Researcher: The target is a DUF4878 domain-containing protein from Bacteroidales, possibly a single domain of it: MKNIASWKLILLGVMASACGGNMEKEYEQAKLTAEGFSAAFFNMDFDRAASFCAPESYPWIRFKASNITEKDLEVYNREQRLAESELDDLTFRNDSTAVAVCNLSHVLLTDSLERQATMAQEMTFRIPLIKRDGKWLVKMEGPLQSVK

The starting nanobody, numbered sequentially along its chain: QVQLVESGGGSVQAGGSLRLSCVASGDTDSIEIYGWFRQAPGKEREGVAALNTGSGSTYYADSVKGRFTVSLDNAKNTVYLQMNSLKPEDTALYYCAATVPPPGSTSLSDFKNYWGQGTQVTVSA

This is the structural model for those sequences.
Amino acid sequence: MKNIASWKLILLGVMASACGGNMEKEYEQAKLTAEGFSAAFFNMDFDRAASFCAPESYPWIRFKASNITEKDLEVYNREQRLAESELDDLTFRNDSTAVAVCNLSHVLLTDSLERQATMAQEMTFRIPLIKRDGKWLVKMEGPLQSVK
Amino acid sequence: QVQLVESGGGSVQAGGSLRLSCVASGDTDSIEIYGWFRQAPGKEREGVAALNTGSGSTYYADSVKGRFTVSLDNAKNTVYLQMNSLKPEDTALYYCAATVPPPGSTSLSDFKNYWGQGTQVTVSA
Repeated sequence: MKNIASWKLILLGVMASACGGNMEKEYEQAKLTAEGFSAAFFNMDFDRAASFCAPESYPWIRFKASNITEKDLEVYNREQRLAESELDDLTFRNDSTAVAVCNLSHVLLTDSLERQATMAQEMTFRIPLIKRDGKWLVKMEGPLQSVK
Repeated sequence: QVQLVESGGGSVQAGGSLRLSCVASGDTDSIEIYGWFRQAPGKEREGVAALNTGSGSTYYADSVKGRFTVSLDNAKNTVYLQMNSLKPEDTALYYCAATVPPPGSTSLSDFKNYWGQGTQVTVSA
């Protein structure tokens, strides 16, 4: 049982290595980008979030940042738990575009200027991706949308 | 500094249309995003539409997609919200917003957001 690997891994390795190894590396890089971006973004580390992004995302990151109030930060700082991101789904739409769906825990909901933000235990977001210079980057085309 | 003045609000029956205008003045070349927001009594303010001035990309909340259109006339520094097929649920105070980076800033968490005073839209059944 431990060495089911003998033939099946070799066969899988041969057929997957030529094509699947490169695709597996692309998948893992896209996964890390989406998870890294969303964790940084929802922990309000916007400069780090930008490091995962194509430049077209920068105005949308700043837009999000501009909507966070001092009251929102008070709620966030009180919680003492960081938002964590886990990839739920990754769909490659073509050679250069993809969409990640990430499940975020401990997310600050900042949906009103006059109301105190609340912490959601779990929310799911769509993270659009684009491939540039061999790397998958987040390309925001608007505010991030939750998945319902 | 940016000033925003909304106009075009009013009362209309369900199924009707209104066009909101937002005239920007001041340092308008620095504006990265125009946004339309709305707030109904007893409800949270919500984003309705947004426009990226550099790319021209637009964004719409699901509740208004297909009915509302945001556009920009750069020559007049005026952003519009065309609202069609209006519903009673669209009744709200509508705000124009503009997001700019502060002069000399290198951080994306460093920003300035400007708001108009709002224009009332009332849709009767």

Modeller: All structures and outcomes here are computed predictions, not laboratory measurements.

Researcher: The starting design has no reliable pose, so its CDR3 residues Pro101 and Phe111 have no assignable contacts. Should Pro101Ile + Phe111Ile be avoided?

Modeller: Yes, predicted binding drops. The variant's placement is also uncertain, so contacts can't explain why.

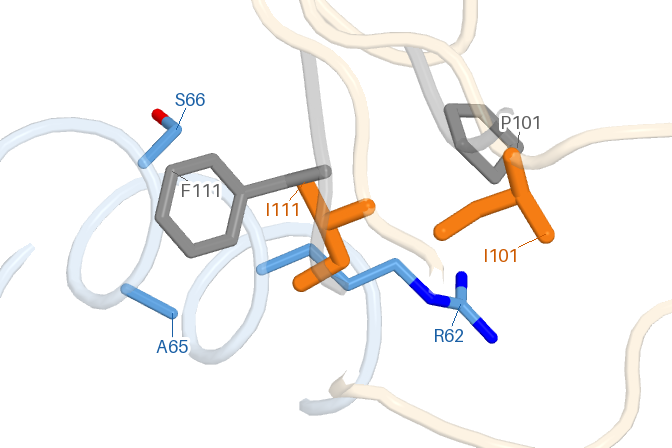
Pro101Ile + Phe111Ile near target Arg62, Ala65 and Ser66, with old side chains gray, new ones orange and target residues blue. Throughout, dashed lines are the polar contacts of just the one model drawn; some don't hold up in repeat predictions, and the text doesn't count them.

Researcher: Again from the start, would you expect Asn52Ala + Ser109Asn, in CDR2 and CDR3, to loosen the binder's hold?

Modeller: No, the predicted hold tightens, making this the running best. A credible pose appears, with Ala52 against target Trp60 and Asn109 grazing target Met44, Phe46 and Asp47. A small nonpolar residue may suit the tryptophan's ring, but neither mutation can be credited alone.

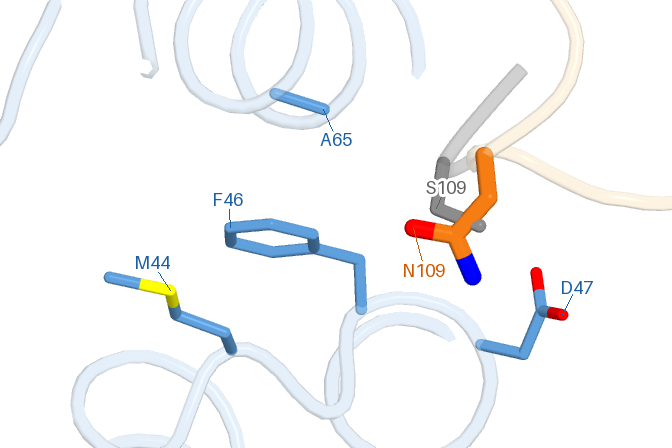
Ser109Asn beside target Met44, Phe46, Asp47 and Ala65.

Researcher: In CDR3, Leu108 rests against target Ala50, Tyr58 and Ile61, and its backbone hydrogen-bonds to target Asp47. Is Leu108Asp worth pursuing?

Modeller: No, it is predicted to bind far worse, and no dependable pose remains. Burying a carboxylate in a hydrophobic patch, beside another aspartate, is probably costly.

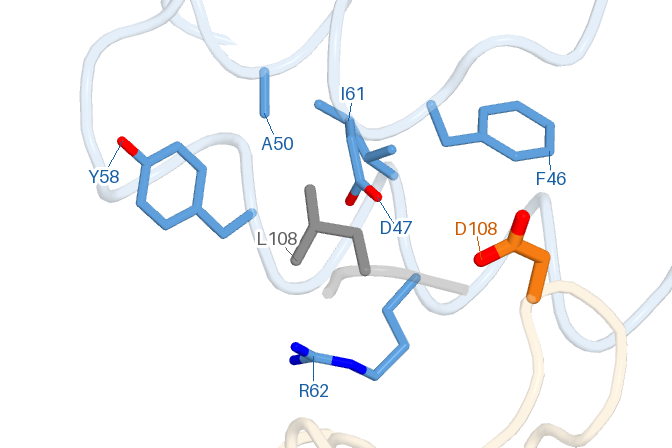
Leu108Asp overlaid on the earlier pose, near target Asp47, Ala50, Tyr58 and Ile61.

Researcher: If Leu108Ile went into that same patch, would the complex be more or less stable?

Modeller: More stable in the prediction, so it becomes the running best. Ile108 keeps the backbone bond and touches target Phe46, Asp47, Ile61 and Arg62. Binder Thr99 gains a hydrogen bond to target Ser66, and binder Asn109 bonds to the backbone of target Met44 and Phe46, though some contacts with Pro59 and Arg62 disappear. The branched hydrocarbon may seat the loop differently while preserving nonpolar contact.

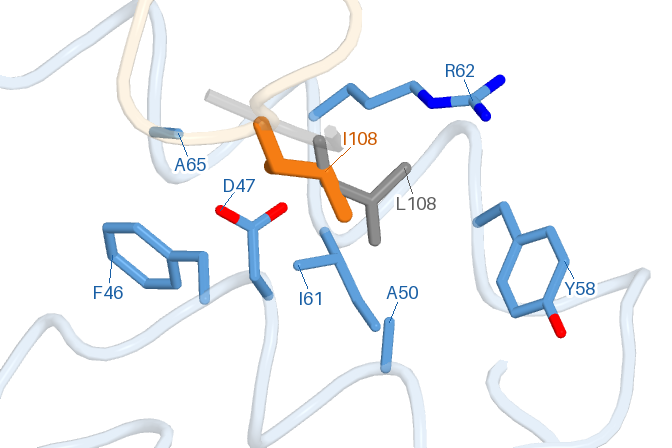
Leu108Ile among target Phe46, Asp47, Ile61 and Arg62.

Researcher: Asn113, in CDR3, hydrogen-bonds to target Ser66 and Asn67, including a backbone-to-backbone bond with Ser66. What's the likely effect of Asn113Lys?

Modeller: A predicted gain in binding, and a new running best. Lys113 still bonds to both residues, without the backbone pairing. Binder Glu44 gains a salt bridge to target Lys71, and binder Glu32 and Pro101 pick up contacts, while the recent Thr99 and Asn109 bonds vanish. The benefit may come from this wider rearrangement.

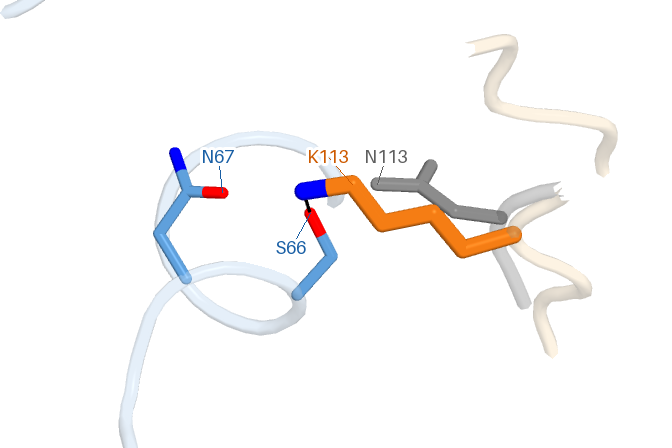
Asn113Lys beside target Ser66 and Asn67.

Researcher: Glu32, in CDR1, touches target Pro59 and forms a salt bridge with Arg62. Ser107, in CDR3, hydrogen-bonds to target Asp47. Should Glu32Leu + Ser107Arg be avoided?

Modeller: Yes, predicted binding falls sharply and the pose becomes uncertain. Leucine cannot form that salt bridge, and arginine may be too bulky despite complementing Asp47's charge. Either could be responsible.

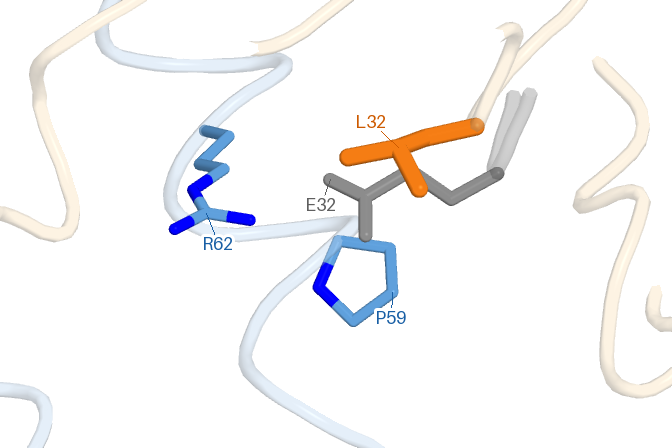
Glu32Leu beside target Pro59 and Arg62.

Researcher: Ile33, in CDR1, lies against target Pro59, Trp60 and Phe63, while binder Ser107 bonds to Asp47. Would you expect Ile33Pro + Ser107Asn to loosen the hold?

Modeller: Yes, the modelled hold loosens greatly. Pro33 loses Trp60, and Asn107 only brushes Asp47. The binder's Glu32 salt bridge and Lys113 hydrogen bonds also go. Proline may distort CDR1, or asparagine may misalign CDR3; this pair can't distinguish them.

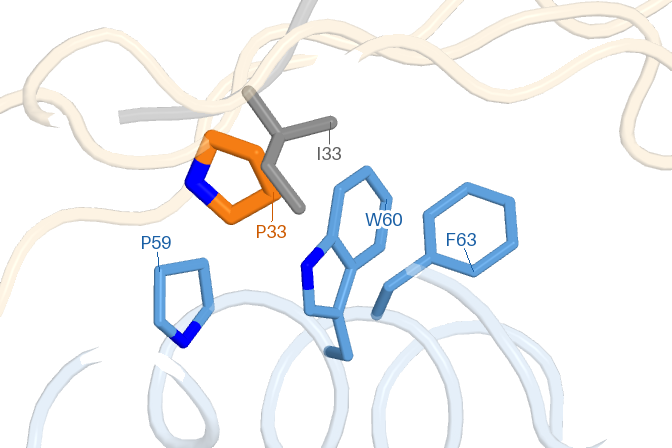
Ile33Pro near target Pro59, Trp60 and Phe63.

Researcher: In the running best, Ile108 contacts target Phe46, Ala50, Tyr58, Ile61 and Arg62, with a backbone bond to Asp47. Is Ile108Met worth pursuing?

Modeller: Not for binding, which is predicted to be about unchanged, so isoleucine stays. Met108 makes the same contacts, although binder Phe111 loses touch with Arg62. The patch seems to accept several hydrophobic shapes.

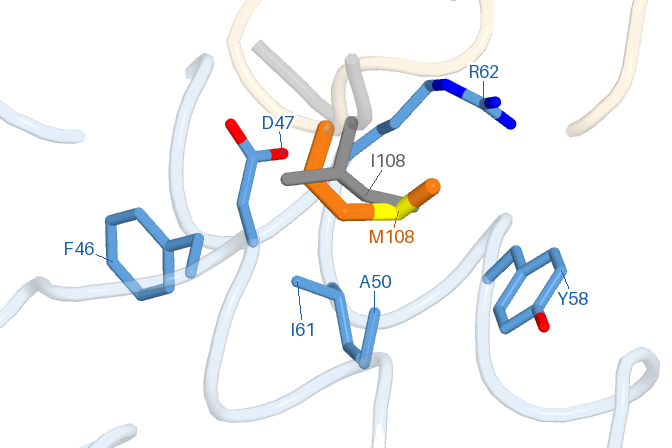
Ile108Met among target Phe46, Ala50, Tyr58, Ile61 and Arg62.

Researcher: If Ile108Asp replaced that same isoleucine, would the complex be more or less stable?

Modeller: Much less stable, as modelled. Asp108 touches only target Ala50, and the backbone bond is gone. As before, a short, charged side chain seems poorly suited to this nonpolar surface.

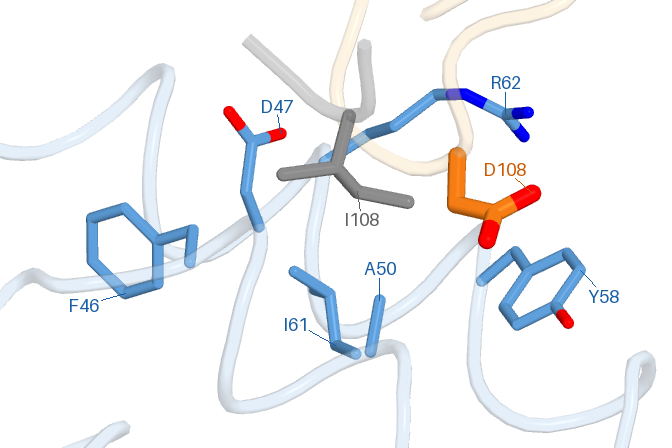
Ile108Asp near target Asp47, Ala50, Tyr58 and Ile61.

Researcher: Binder Phe111 sits against target Arg62, Ala65 and Ser66, and binder Lys113 bonds to Ser66 and Asn67. What's the likely effect of Phe111Gln + Lys113Ala?

Modeller: A large predicted loss, leaving no trustworthy pose. Removing both an aromatic ring and a hydrogen-bonding side chain probably weakens the grip on this helix, though their shares can't be separated.

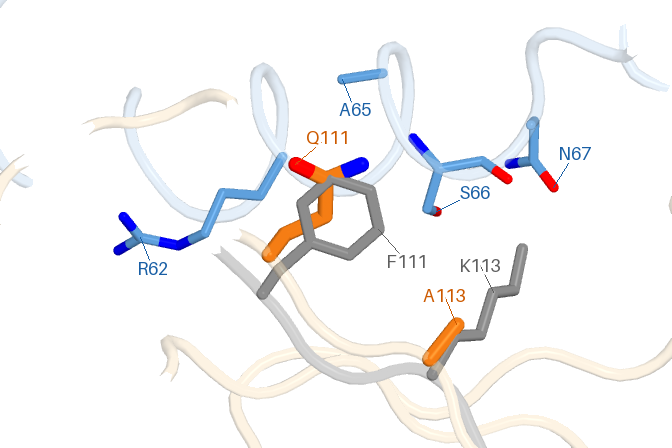
Phe111Gln + Lys113Ala near target Arg62, Ala65, Ser66 and Asn67.

Researcher: Ser57, in CDR2, only skims target Trp60 and Glu141. Should Ser57Val be avoided?

Modeller: Not necessarily; it is predicted to be neutral, and the running best keeps serine. Val57 makes fuller contact with both residues, but extra packing at this apparently peripheral spot seems to add little.

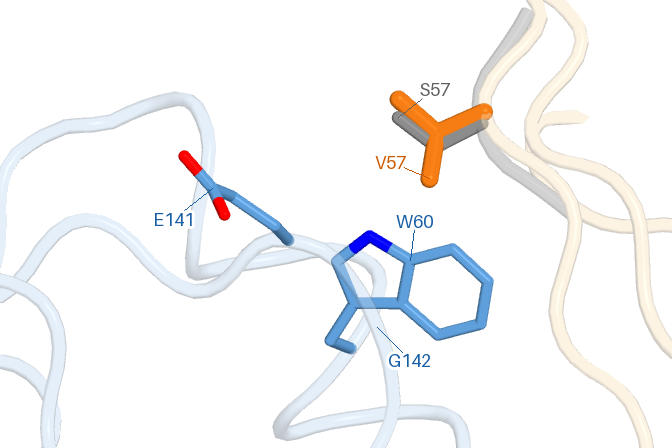
Ser57Val beside target Trp60, Glu141 and Gly142.

Researcher: Binder Ile33 touches target Pro59, Trp60 and Phe63, and Ile108 occupies the patch around Ile61. Would you expect Ile33Val + Ile108Leu to loosen the hold?

Modeller: No, it is predicted to tighten, giving a new running best. Val33 keeps all three partners. Leu108 retains target Ala50, Tyr58, Ile61 and the Asp47 bond, but gives up Phe46 and Arg62. Binder Thr99 bonds to Ser66 again and Ser107 gains a backbone bond to Arg62, while the salt bridge to target Lys71 goes. Isoleucine outperformed leucine earlier, so the preference at 108 may depend on context, or valine may supply the gain.

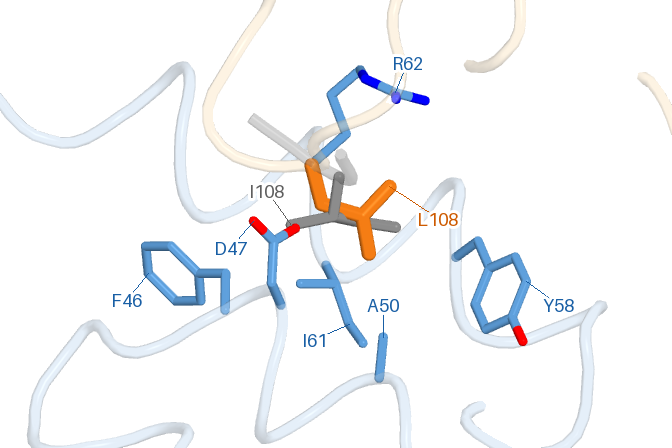
Ile108Leu among target Asp47, Ala50, Tyr58 and Ile61.

Researcher: Binder Ser107 now hydrogen-bonds to target Asp47 and, through its backbone, to Arg62. Is Ser107Tyr worth pursuing?

Modeller: No, predicted binding is far worse. Tyr107 leans on Asp47 but makes neither bond, and extra contacts from binder Leu108 don't compensate. Tyrosine's hydroxyl probably sits too far from the backbone to replace serine's.

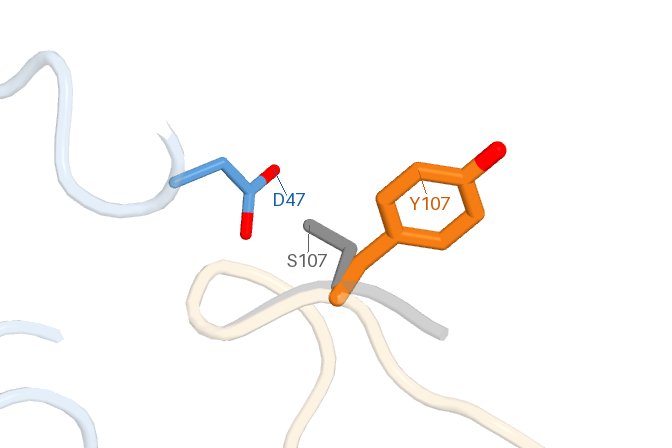
Ser107Tyr beside target Asp47.

Researcher: Tyr59, in CDR2, rests on target Pro143, and binder Leu108 on target Ala50, Tyr58 and Ile61. With Tyr59Trp + Leu108Asn, would the complex be more or less stable?

Modeller: Less stable, by prediction. Trp59 still meets Pro143. Asn108 keeps the Asp47 backbone bond but trades leucine's three partners for Phe46, and binder Asp110 loses its backbone bond to Arg62. Polarity at 108 is a plausible cause, given the aspartate results, but tryptophan may contribute.

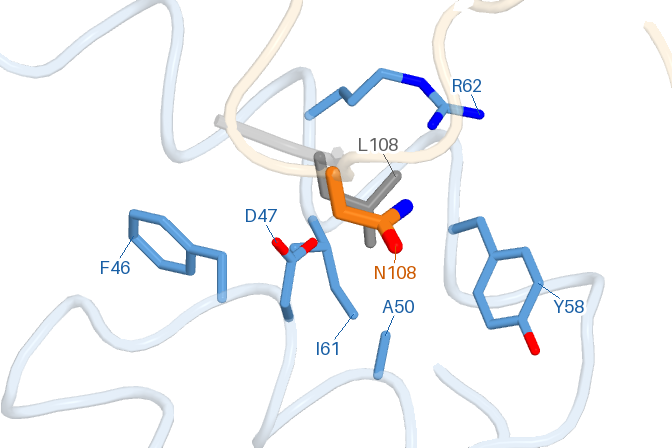
Leu108Asn near target Phe46, Asp47, Ala50, Tyr58 and Ile61.

Researcher: Binder Phe111 still contacts target Arg62, Ala65 and Ser66. What's the likely effect of Phe111Tyr?

Modeller: A loss in predicted binding. Tyr111 gains a hydrogen bond to Arg62 but loses Ala65. CDR2 contacts shift too, with binder Ala50 leaving target Phe63 and binder Tyr59 reaching target Gly142 and Gln145. Accommodating the hydroxyl may disturb the fit more than the new bond repays.

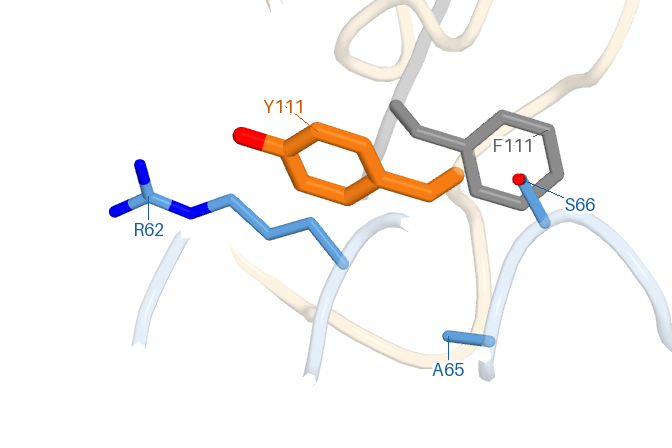
Phe111Tyr beside target Arg62, Ala65 and Ser66.

Researcher: Binder Ser107 retains its bonds to target Asp47 and Arg62. Should Ser107Pro be avoided?

Modeller: Yes, predicted binding drops steeply. Pro107 hardly reaches either residue, and binder Thr99 loses Arg62 and Ser66, although the Lys71 salt bridge returns. Proline has no hydroxyl or backbone NH and restricts the loop, which probably explains the lost bonds.

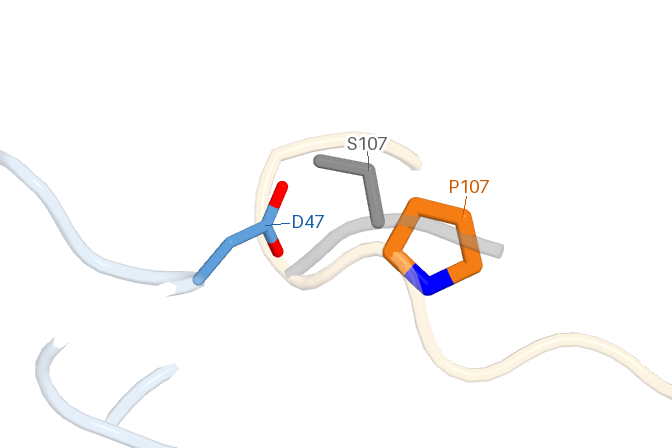
Ser107Pro beside target Asp47.

Researcher: Which design comes out best overall?

Modeller: The one carrying Ile33Val + Asn52Ala + Ser109Asn + Asn113Lys, with the original leucine restored at 108. It has a confident pose and far better predicted binding than the start: QVQLVESGGGSVQAGGSLRLSCVASGDTDSIEVYGWFRQAPGKEREGVAALATGSGSTYYADSVKGRFTVSLDNAKNTVYLQMNSLKPEDTALYYCAATVPPPGSTSLNDFKKYWGQGTQVTVSA

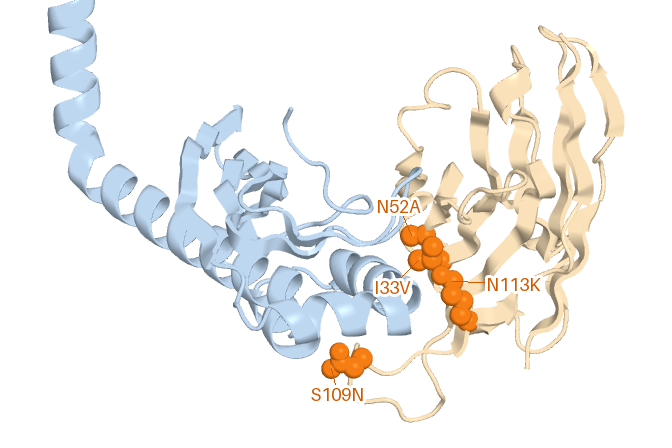
The final complex, with the target pale blue, the binder pale orange and the changed side chains as orange spheres.

Researcher: What does this target want from a binder?

Modeller: The predictions favor a binder that covers the helical stretch from target Tyr58 to Asn67, with CDR3 also gripping Asp47. Binder position 108 needs a hydrophobic side chain against target Ile61: leucine, isoleucine and methionine all fit. Position 107 favors serine, small and able to bond to Asp47, and position 111 favors phenylalanine against Arg62, Ala65 and Ser66. Lysine at 113 does better than asparagine beside Ser66 and Asn67.

Binder Val33 and Ala52 offer compact nonpolar contact with target Trp60, and Glu32 pairs with Arg62, though none was changed alone. Position 57 tolerates serine or valine.

The predictions argue against aspartate, and probably asparagine, at 108, against bulk or proline at 107, and against tyrosine at 111. An added contact or hydrogen bond does not by itself improve predicted binding.